# Tuning a Helical Minibinder, Side Chain by Side Chain

Our target is a DUF2384 domain-containing protein: MSAAPAASIQSHDAAIVAKAVSRAAERLGLPGKVLGATIGLSEPSISRLKKGSYVLAPDSKSFELAILFLRAYRSLDAIVGGDATVAGRWLNSFNTALNARPVDAIQRITGLYQIIEYLDSRRAPL

Our starting binder has 66 residues: MSERARREARVAEEKFQIFKIAADNRESYRAAYRALRRFLESNRFDPELAREYARRFRRFYRENIA

Co-folded model of the target and the binder:
């Protein structure tokens, strides 16, 4: 008996989100420990996620955090014009508006929200 | 434009931008495109919106992957 269509659709979304997370983190040069702290997964789970063998459940807190991480990445990538080296340097440089290095702030949910707001305000025209 | 149409456009755009991040070769592009199309169809989004994002994915593929 096949799975319900809704479960099948969610399974496809989860795999796409997991690959997007893995690819974004790789482009930014984020260590597995930092990514794990950002989306609420252990380092072994991050390792499995990067290999494509971790099921990121769509109704989990980690999935929600992954979506937020991807929003931050999208905004940063847009600002730097796709230059991952510039994006990585930004993450590792102290930011006075955030009163932190973004790579440290992103590991806290409050910091992740601050980063999203910061980047969105810098990207939005007028 | 109705409130539903605005909401559908926002959701479709968000999914498109996220799914693009995963699309780094022909296989992942096709997987991402199919996932977005299924999502829009299953949730009964406007068929015109689905066709618009099909065009955007093909353009993205030509410009960034092919």

Let's begin with the site. The target's helices present a hydrophobic patch, made of I16, A20, I67, L70 and Y73, bordered by acidic D13 and basic K19, R23, R71 and R74. The binder lays its first helix across this patch.

Every structure and outcome here is computed, and nothing has been measured. We compare each mutant with the parent sequence, meaning the best design so far.

## 1. A35W

Binder A35, on the second helix, just grazes target H12, D13 and I16. Against the parent sequence, A35W likely loses on binding, and by a lot. The mutant has no reliable modelled position on the target, perhaps because tryptophan is too bulky here. We keep alanine.

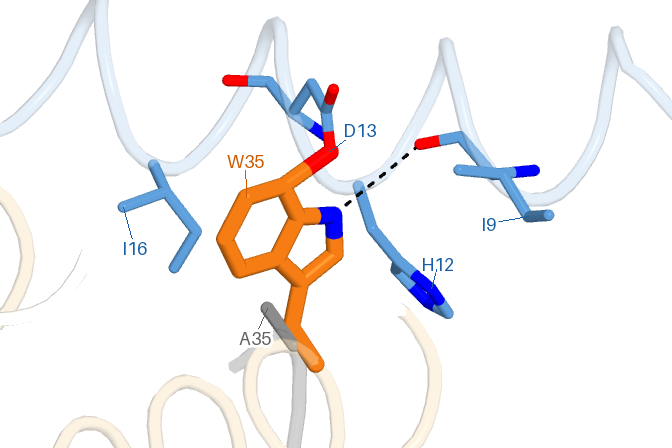
Here is A35W by target I9, H12, D13 and I16, with the old side chain gray, the new one orange and target residues blue. Here and below, any dashes link polar atoms that lie close in one sampled model; the discussion ignores those that don't recur across predictions.

## 2. E14L

On the first helix, binder E14 forms a salt bridge with target R71. Under E14L, predicted affinity moves sharply downward. No convincing complex emerges, which suggests that the starting design leans on this charge pair. Glutamate stays.

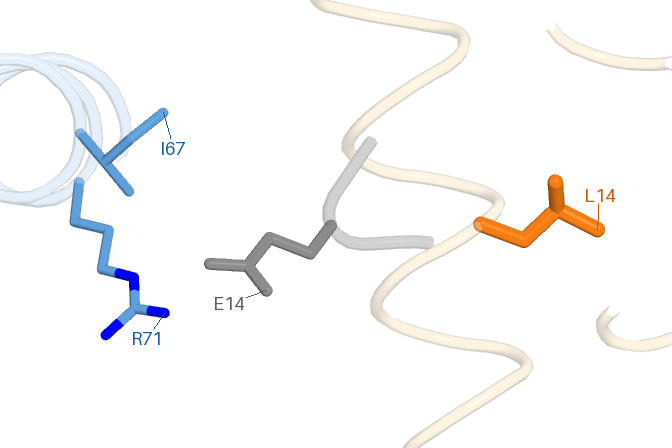
E14L is laid onto the parent's pose, beside target I67 and R71.

## 3. D24E

Binder D24, in the loop after the first helix, pairs with target K19 and rests against R23. As a result of D24E, much predicted affinity is lost. The new contacts are uncertain. Since the charge is unchanged, the extra length may suit this particular parent poorly, and we leave it behind.

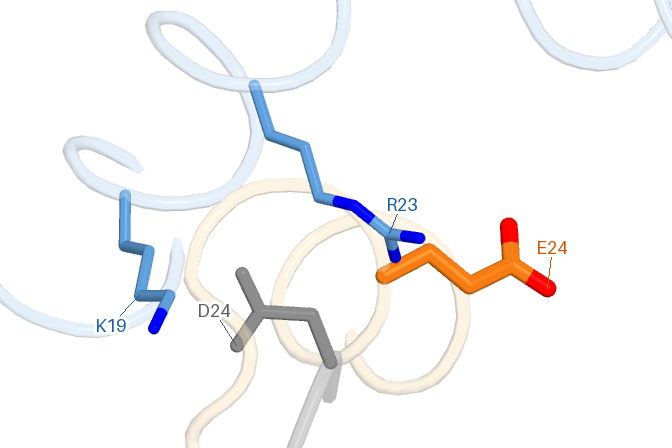
D24E is overlaid on the parent's pose, near target K19 and R23.

## 4. A9R/Q17N/D24E

Binder A9 has no lasting target contact, Q17 hydrogen-bonds to target R74, and D24 meets target K19 and R23. The computed affinity of this triple mutant comes out far behind the parent's. It cannot be placed with confidence, so we learn only that the two added mutations fail to rescue D24E.

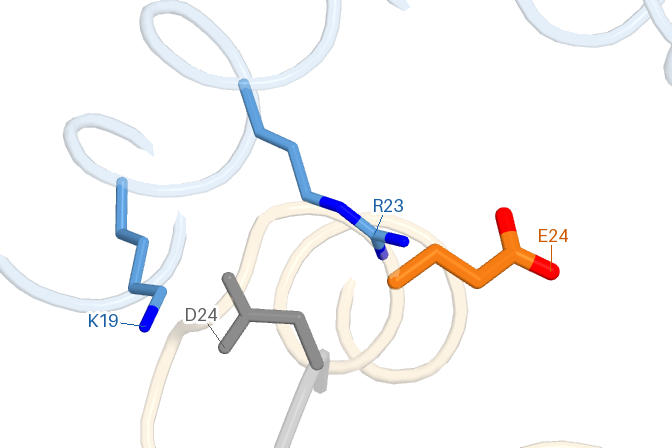
The triple mutant's D24E is laid onto the parent's pose, with target K19 and R23.

## 5. A35H

We return to binder A35, at the fringe of target H12, D13 and I16. Should the binder carry A35H, its affinity is expected to fall. Histidine hydrogen-bonds to target H12 and packs against H12 and I16, but binder F19 loses contact with target D13. A larger residue may gain local contacts at the expense of the overall fit. The parent stands.

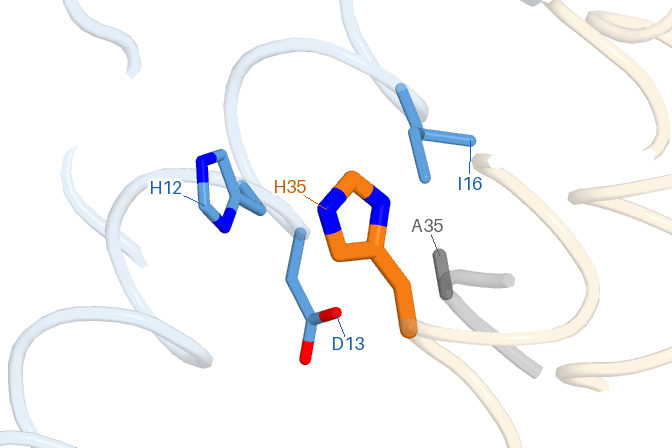
A35H appears with target H12, D13 and I16.

## 6. I18L

Binder I18, on the first helix, nestles against target I67 and L70. Honestly, I18L looks like a step backward in the predictions. Its binding geometry is unresolved, but leucine is similarly hydrophobic and differently branched, so shape probably matters. We keep isoleucine.

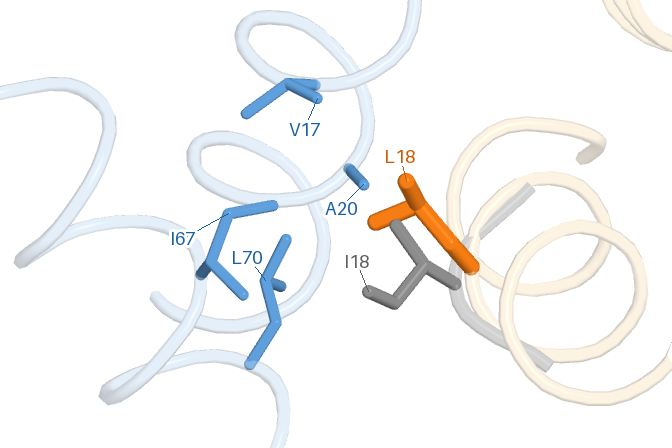
I18L is shown among target V17, A20, I67 and L70.

## 7. K15Y/Q17N/D24E

Binder K15, also on the first helix, forms a salt bridge with target D13. Binder Q17 engages target R74, and D24 engages target K19 and R23. Against the parent sequence, this combination likely wins on binding by a wide margin, and it becomes our new parent.

Y15 gives up the salt bridge to pack against target I67. N17 still touches target R74, and E24 forms salt bridges with both target K19 and R23. Elsewhere, binder I18 reaches target V17, binder F39 meets target S8, and binder N43 hydrogen-bonds to that serine's backbone.

Remember that Q17N/D24E fares badly alongside A9R. Tyrosine may reseat the binder so that the longer glutamate becomes useful, but no mutant isolates it, so the credit belongs to the combination.

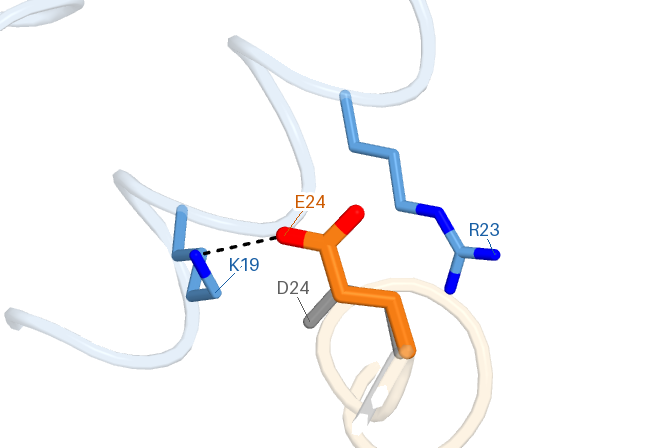
D24E, from this combination, is shown with target K19 and R23.

## 8. A22D

Late in the first helix, binder A22 tucks against target I16, K19 and A20. Under A22D, modelled affinity moves steeply downward. No dependable bound arrangement appears. Despite the nearby lysine, burying a charge in this snug, mostly nonpolar spot is probably costly. Alanine stays.

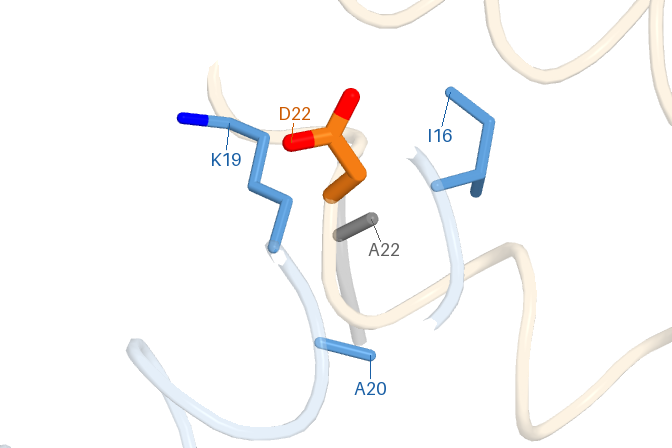
A22D is superimposed on the parent's pose, by target I16, K19 and A20.

## 9. I18V

Binder I18 now touches target V17, I67 and L70. As a result of I18V, a great deal of predicted affinity is lost. Valine retains target V17 and L70 but no longer reaches I67. Together with the leucine result, this suggests that both length and branching count, and I18 remains.

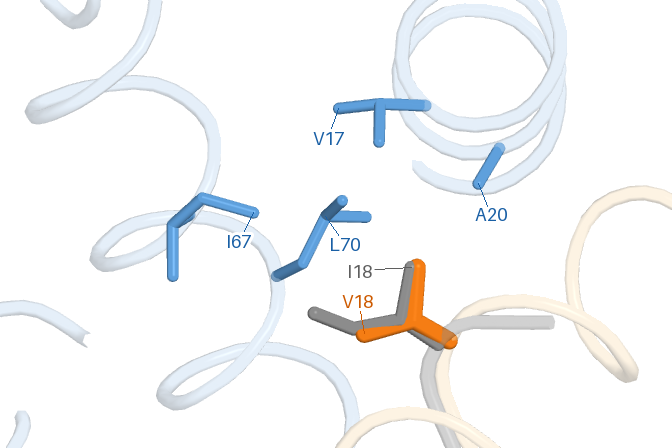
I18V appears among target V17, A20, I67 and L70.

## 10. E24V

Binder E24 pairs its charge with target K19 and R23. Set against the parent, the computed affinity of E24V comes out behind. Valine still leans on target R23, but both salt bridges vanish, and binder I18 loses target V17. This basic edge seems to favor an acid, which we keep.

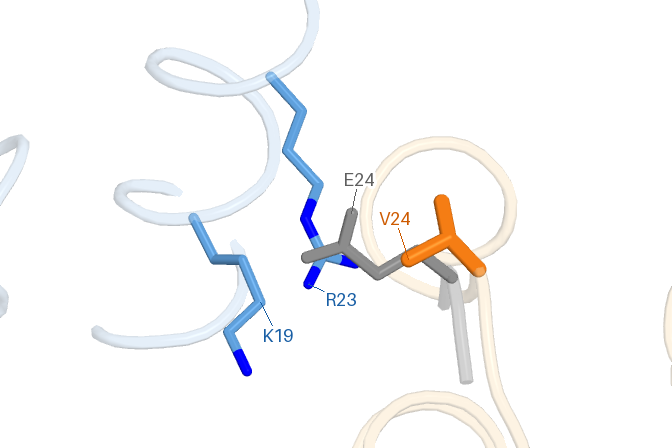
E24V sits beside target K19 and R23.

## 11. S42V

Binder S42, on the second helix, only brushes target loop residues S8 and Q10. Should the binder carry S42V, its affinity is predicted to fall a long way. Valine brushes the same residues, while binder I18 loses target V17. The local contacts don't explain so large a drop. Serine stays.

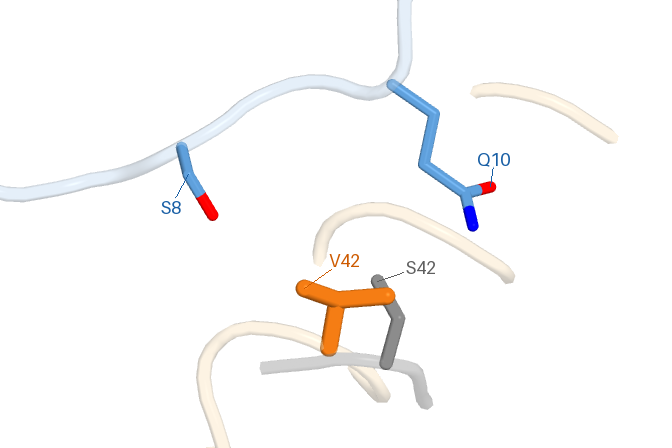
S42V is drawn with target S8 and Q10.

## 12. K20Q/S28G/A35S

Binder K20 skims target R23, S28 rests on target K19, and A35 now packs against target D13. Honestly, this mutant looks like a big step backward in predicted binding. Q20 and S35 make only glancing contacts, and G28 makes no steady one. Glycine may also loosen the second helix, but we can't separate the three effects, and none of the mutations is kept.

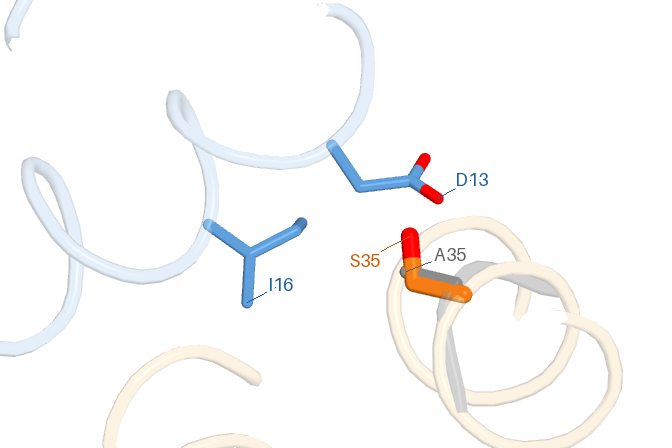
A35S, from this triple mutant, appears with target D13 and I16.

## 13. A31P

Binder A31 lies within the second helix, lightly touching target I16. Against the parent sequence, A31P likely loses heavily on binding. Its placement is uncertain. Proline lacks the backbone hydrogen-bond donor that a helix uses, so distortion is a plausible cause. The parent is unchanged.

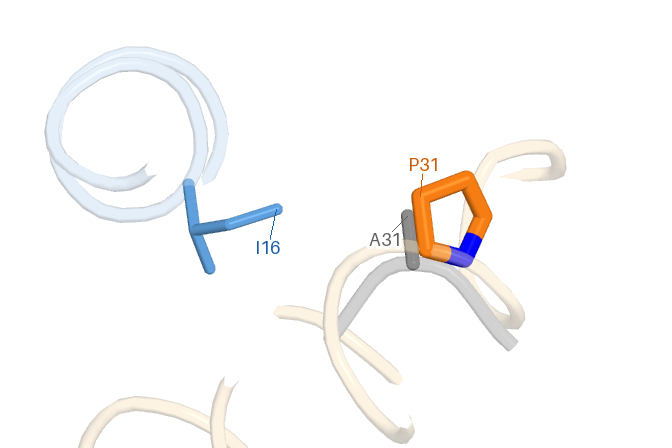
A31P is laid onto the parent's pose, next to target I16.

## 14. R7S/V11D/I21Q

Along the first helix, binder R7 has no steady partner and V11 grazes target A7. Binder I21 packs against target A20 and Y73 and makes a backbone hydrogen bond with target R23. Under these mutations, expected affinity moves far downward, and we discard them. No trustworthy complex results. Putting polar glutamine on the hydrophobic patch is one suspect, though the other changes may contribute.

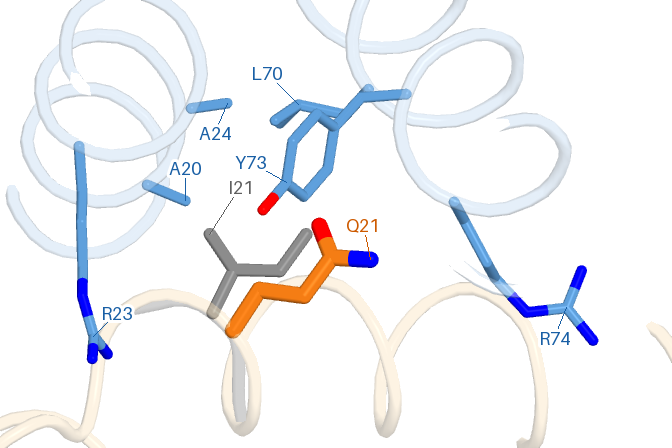
I21Q is overlaid on the parent's pose, among target A20, R23, A24, L70, Y73 and R74.

## 15. A35M

Binder A35, as we know, sits against target D13. As a result of A35M, much modelled affinity is lost. The mutant settles into no clear position. Methionine is flexible, yet it joins tryptophan and histidine in trailing alanine, which points to limited room. We retain A35.

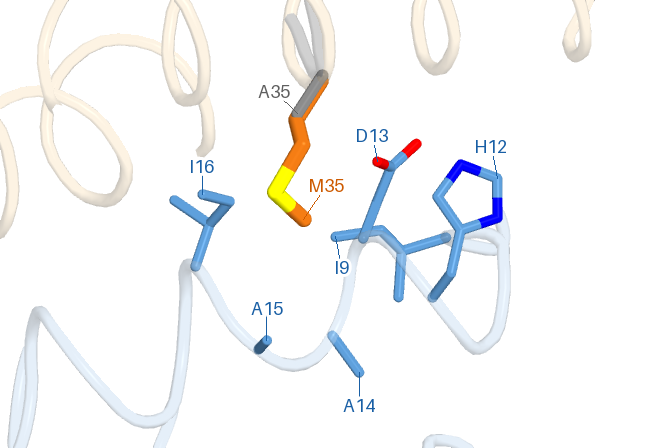
A35M is laid onto the parent's pose, near target I9 and H12 through I16.

## 16. S28E

Binder S28, early in the second helix, touches target K19. Set against the parent, the predicted affinity of S28E comes out ahead, and we carry it forward. E28 forms salt bridges with target K19 and R23, while binder E24 trades target K19 for R27. Two acids probably cover this basic cluster better than one.

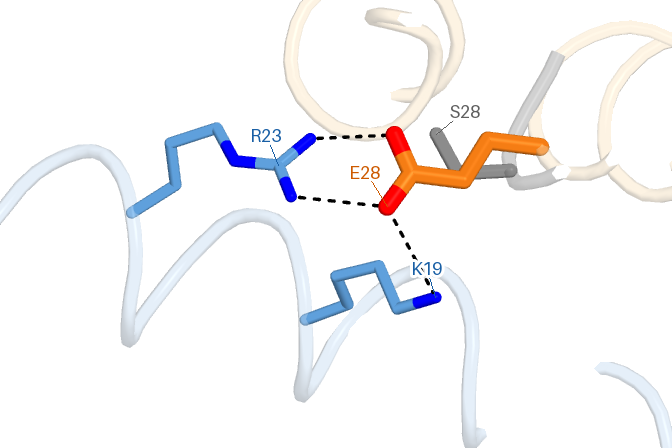
S28E is shown with target K19 and R23.

## 17. E14Q/K20R/F39N

Binder E14 now rests on target I67, K20 lies near the like charge of target R74, and F39 covers target A7, S8 and I9. Should the binder carry these mutations, its affinity is expected to fall sharply, so the parent stands.

Q14 scarcely reaches target I67, and R20 preserves the like-charge encounter. N39 swaps the loop packing for a hydrogen bond to target D13. Meanwhile, binder Y15 shifts from target I67 to A7, binder I18 loses target V17, and binder I21 loses its backbone hydrogen bond. Removing the aromatic ring may unsettle the interface, but we can't assign blame to one mutation.

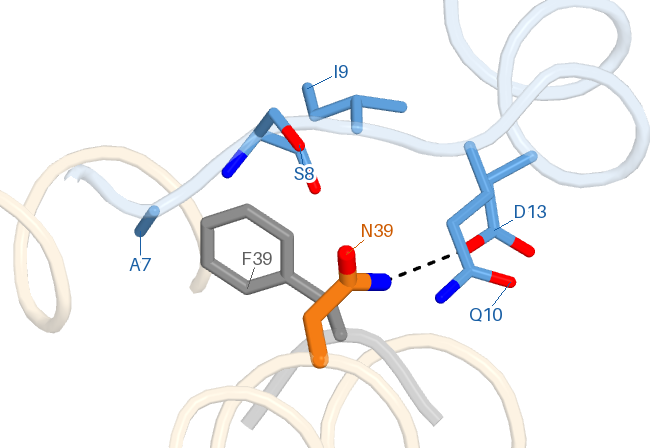
F39N appears with target A7, S8, I9, Q10 and D13.

## 18. E14L

In this parent, binder E14 touches target I67 and has no salt bridge to R71. Honestly, E14L looks like a wash in the predictions, and we keep glutamate. Leucine packs against target R71 instead. Why is the same mutation so costly in the starting design? Probably because it removes a salt bridge there, whereas here there is none to lose.

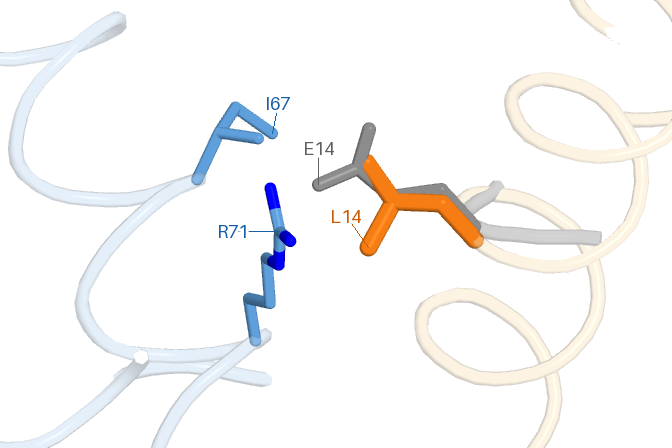
E14L is drawn beside target I67 and R71.

## What this target wants

The best design carries K15Y/Q17N/D24E/S28E and is predicted to bind far better than the start, in a confidently modelled complex.

Here is its sequence: MSERARREARVAEEYFNIFKIAAENREEYRAAYRALRRFLESNRFDPELAREYARRFRRFYRENIA

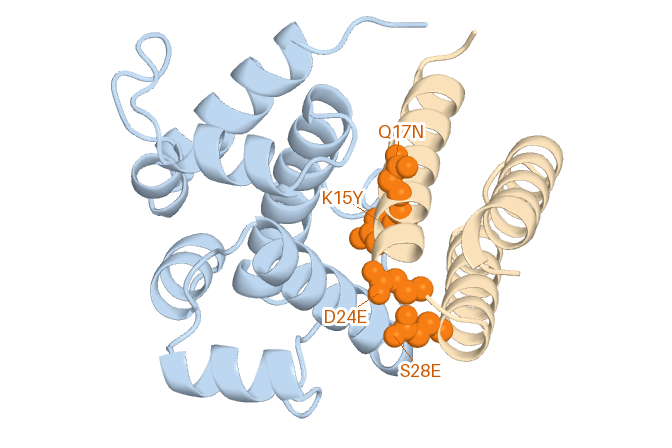
The whole complex shows the target in pale blue and the binder in pale orange, with K15Y/Q17N/D24E/S28E as orange spheres.

So what do the predictions favor? At the center, they favor a hydrophobic face on the binder's first helix: isoleucine at 18 to span target V17, I67 and L70, a small alanine at 22, and Y15, F19 and I21 around them. On the second helix, aromatic F39 and polar N43 hold the target's loop around S8.

At the rim, they favor acids at binder positions 24 and 28, facing target K19, R23 and R27. Binder N17 hydrogen-bonds to target R74, and binder R38 pairs with target D13, although neither is tested alone.

The predictions disfavor bulk at binder position 35, aspartate at 22, proline at 31, valine at 42, and even modest reshaping at 18. They also warn against judging a mutation apart from its neighbors, since both D24E and E14L fare differently as the sequence around them changes.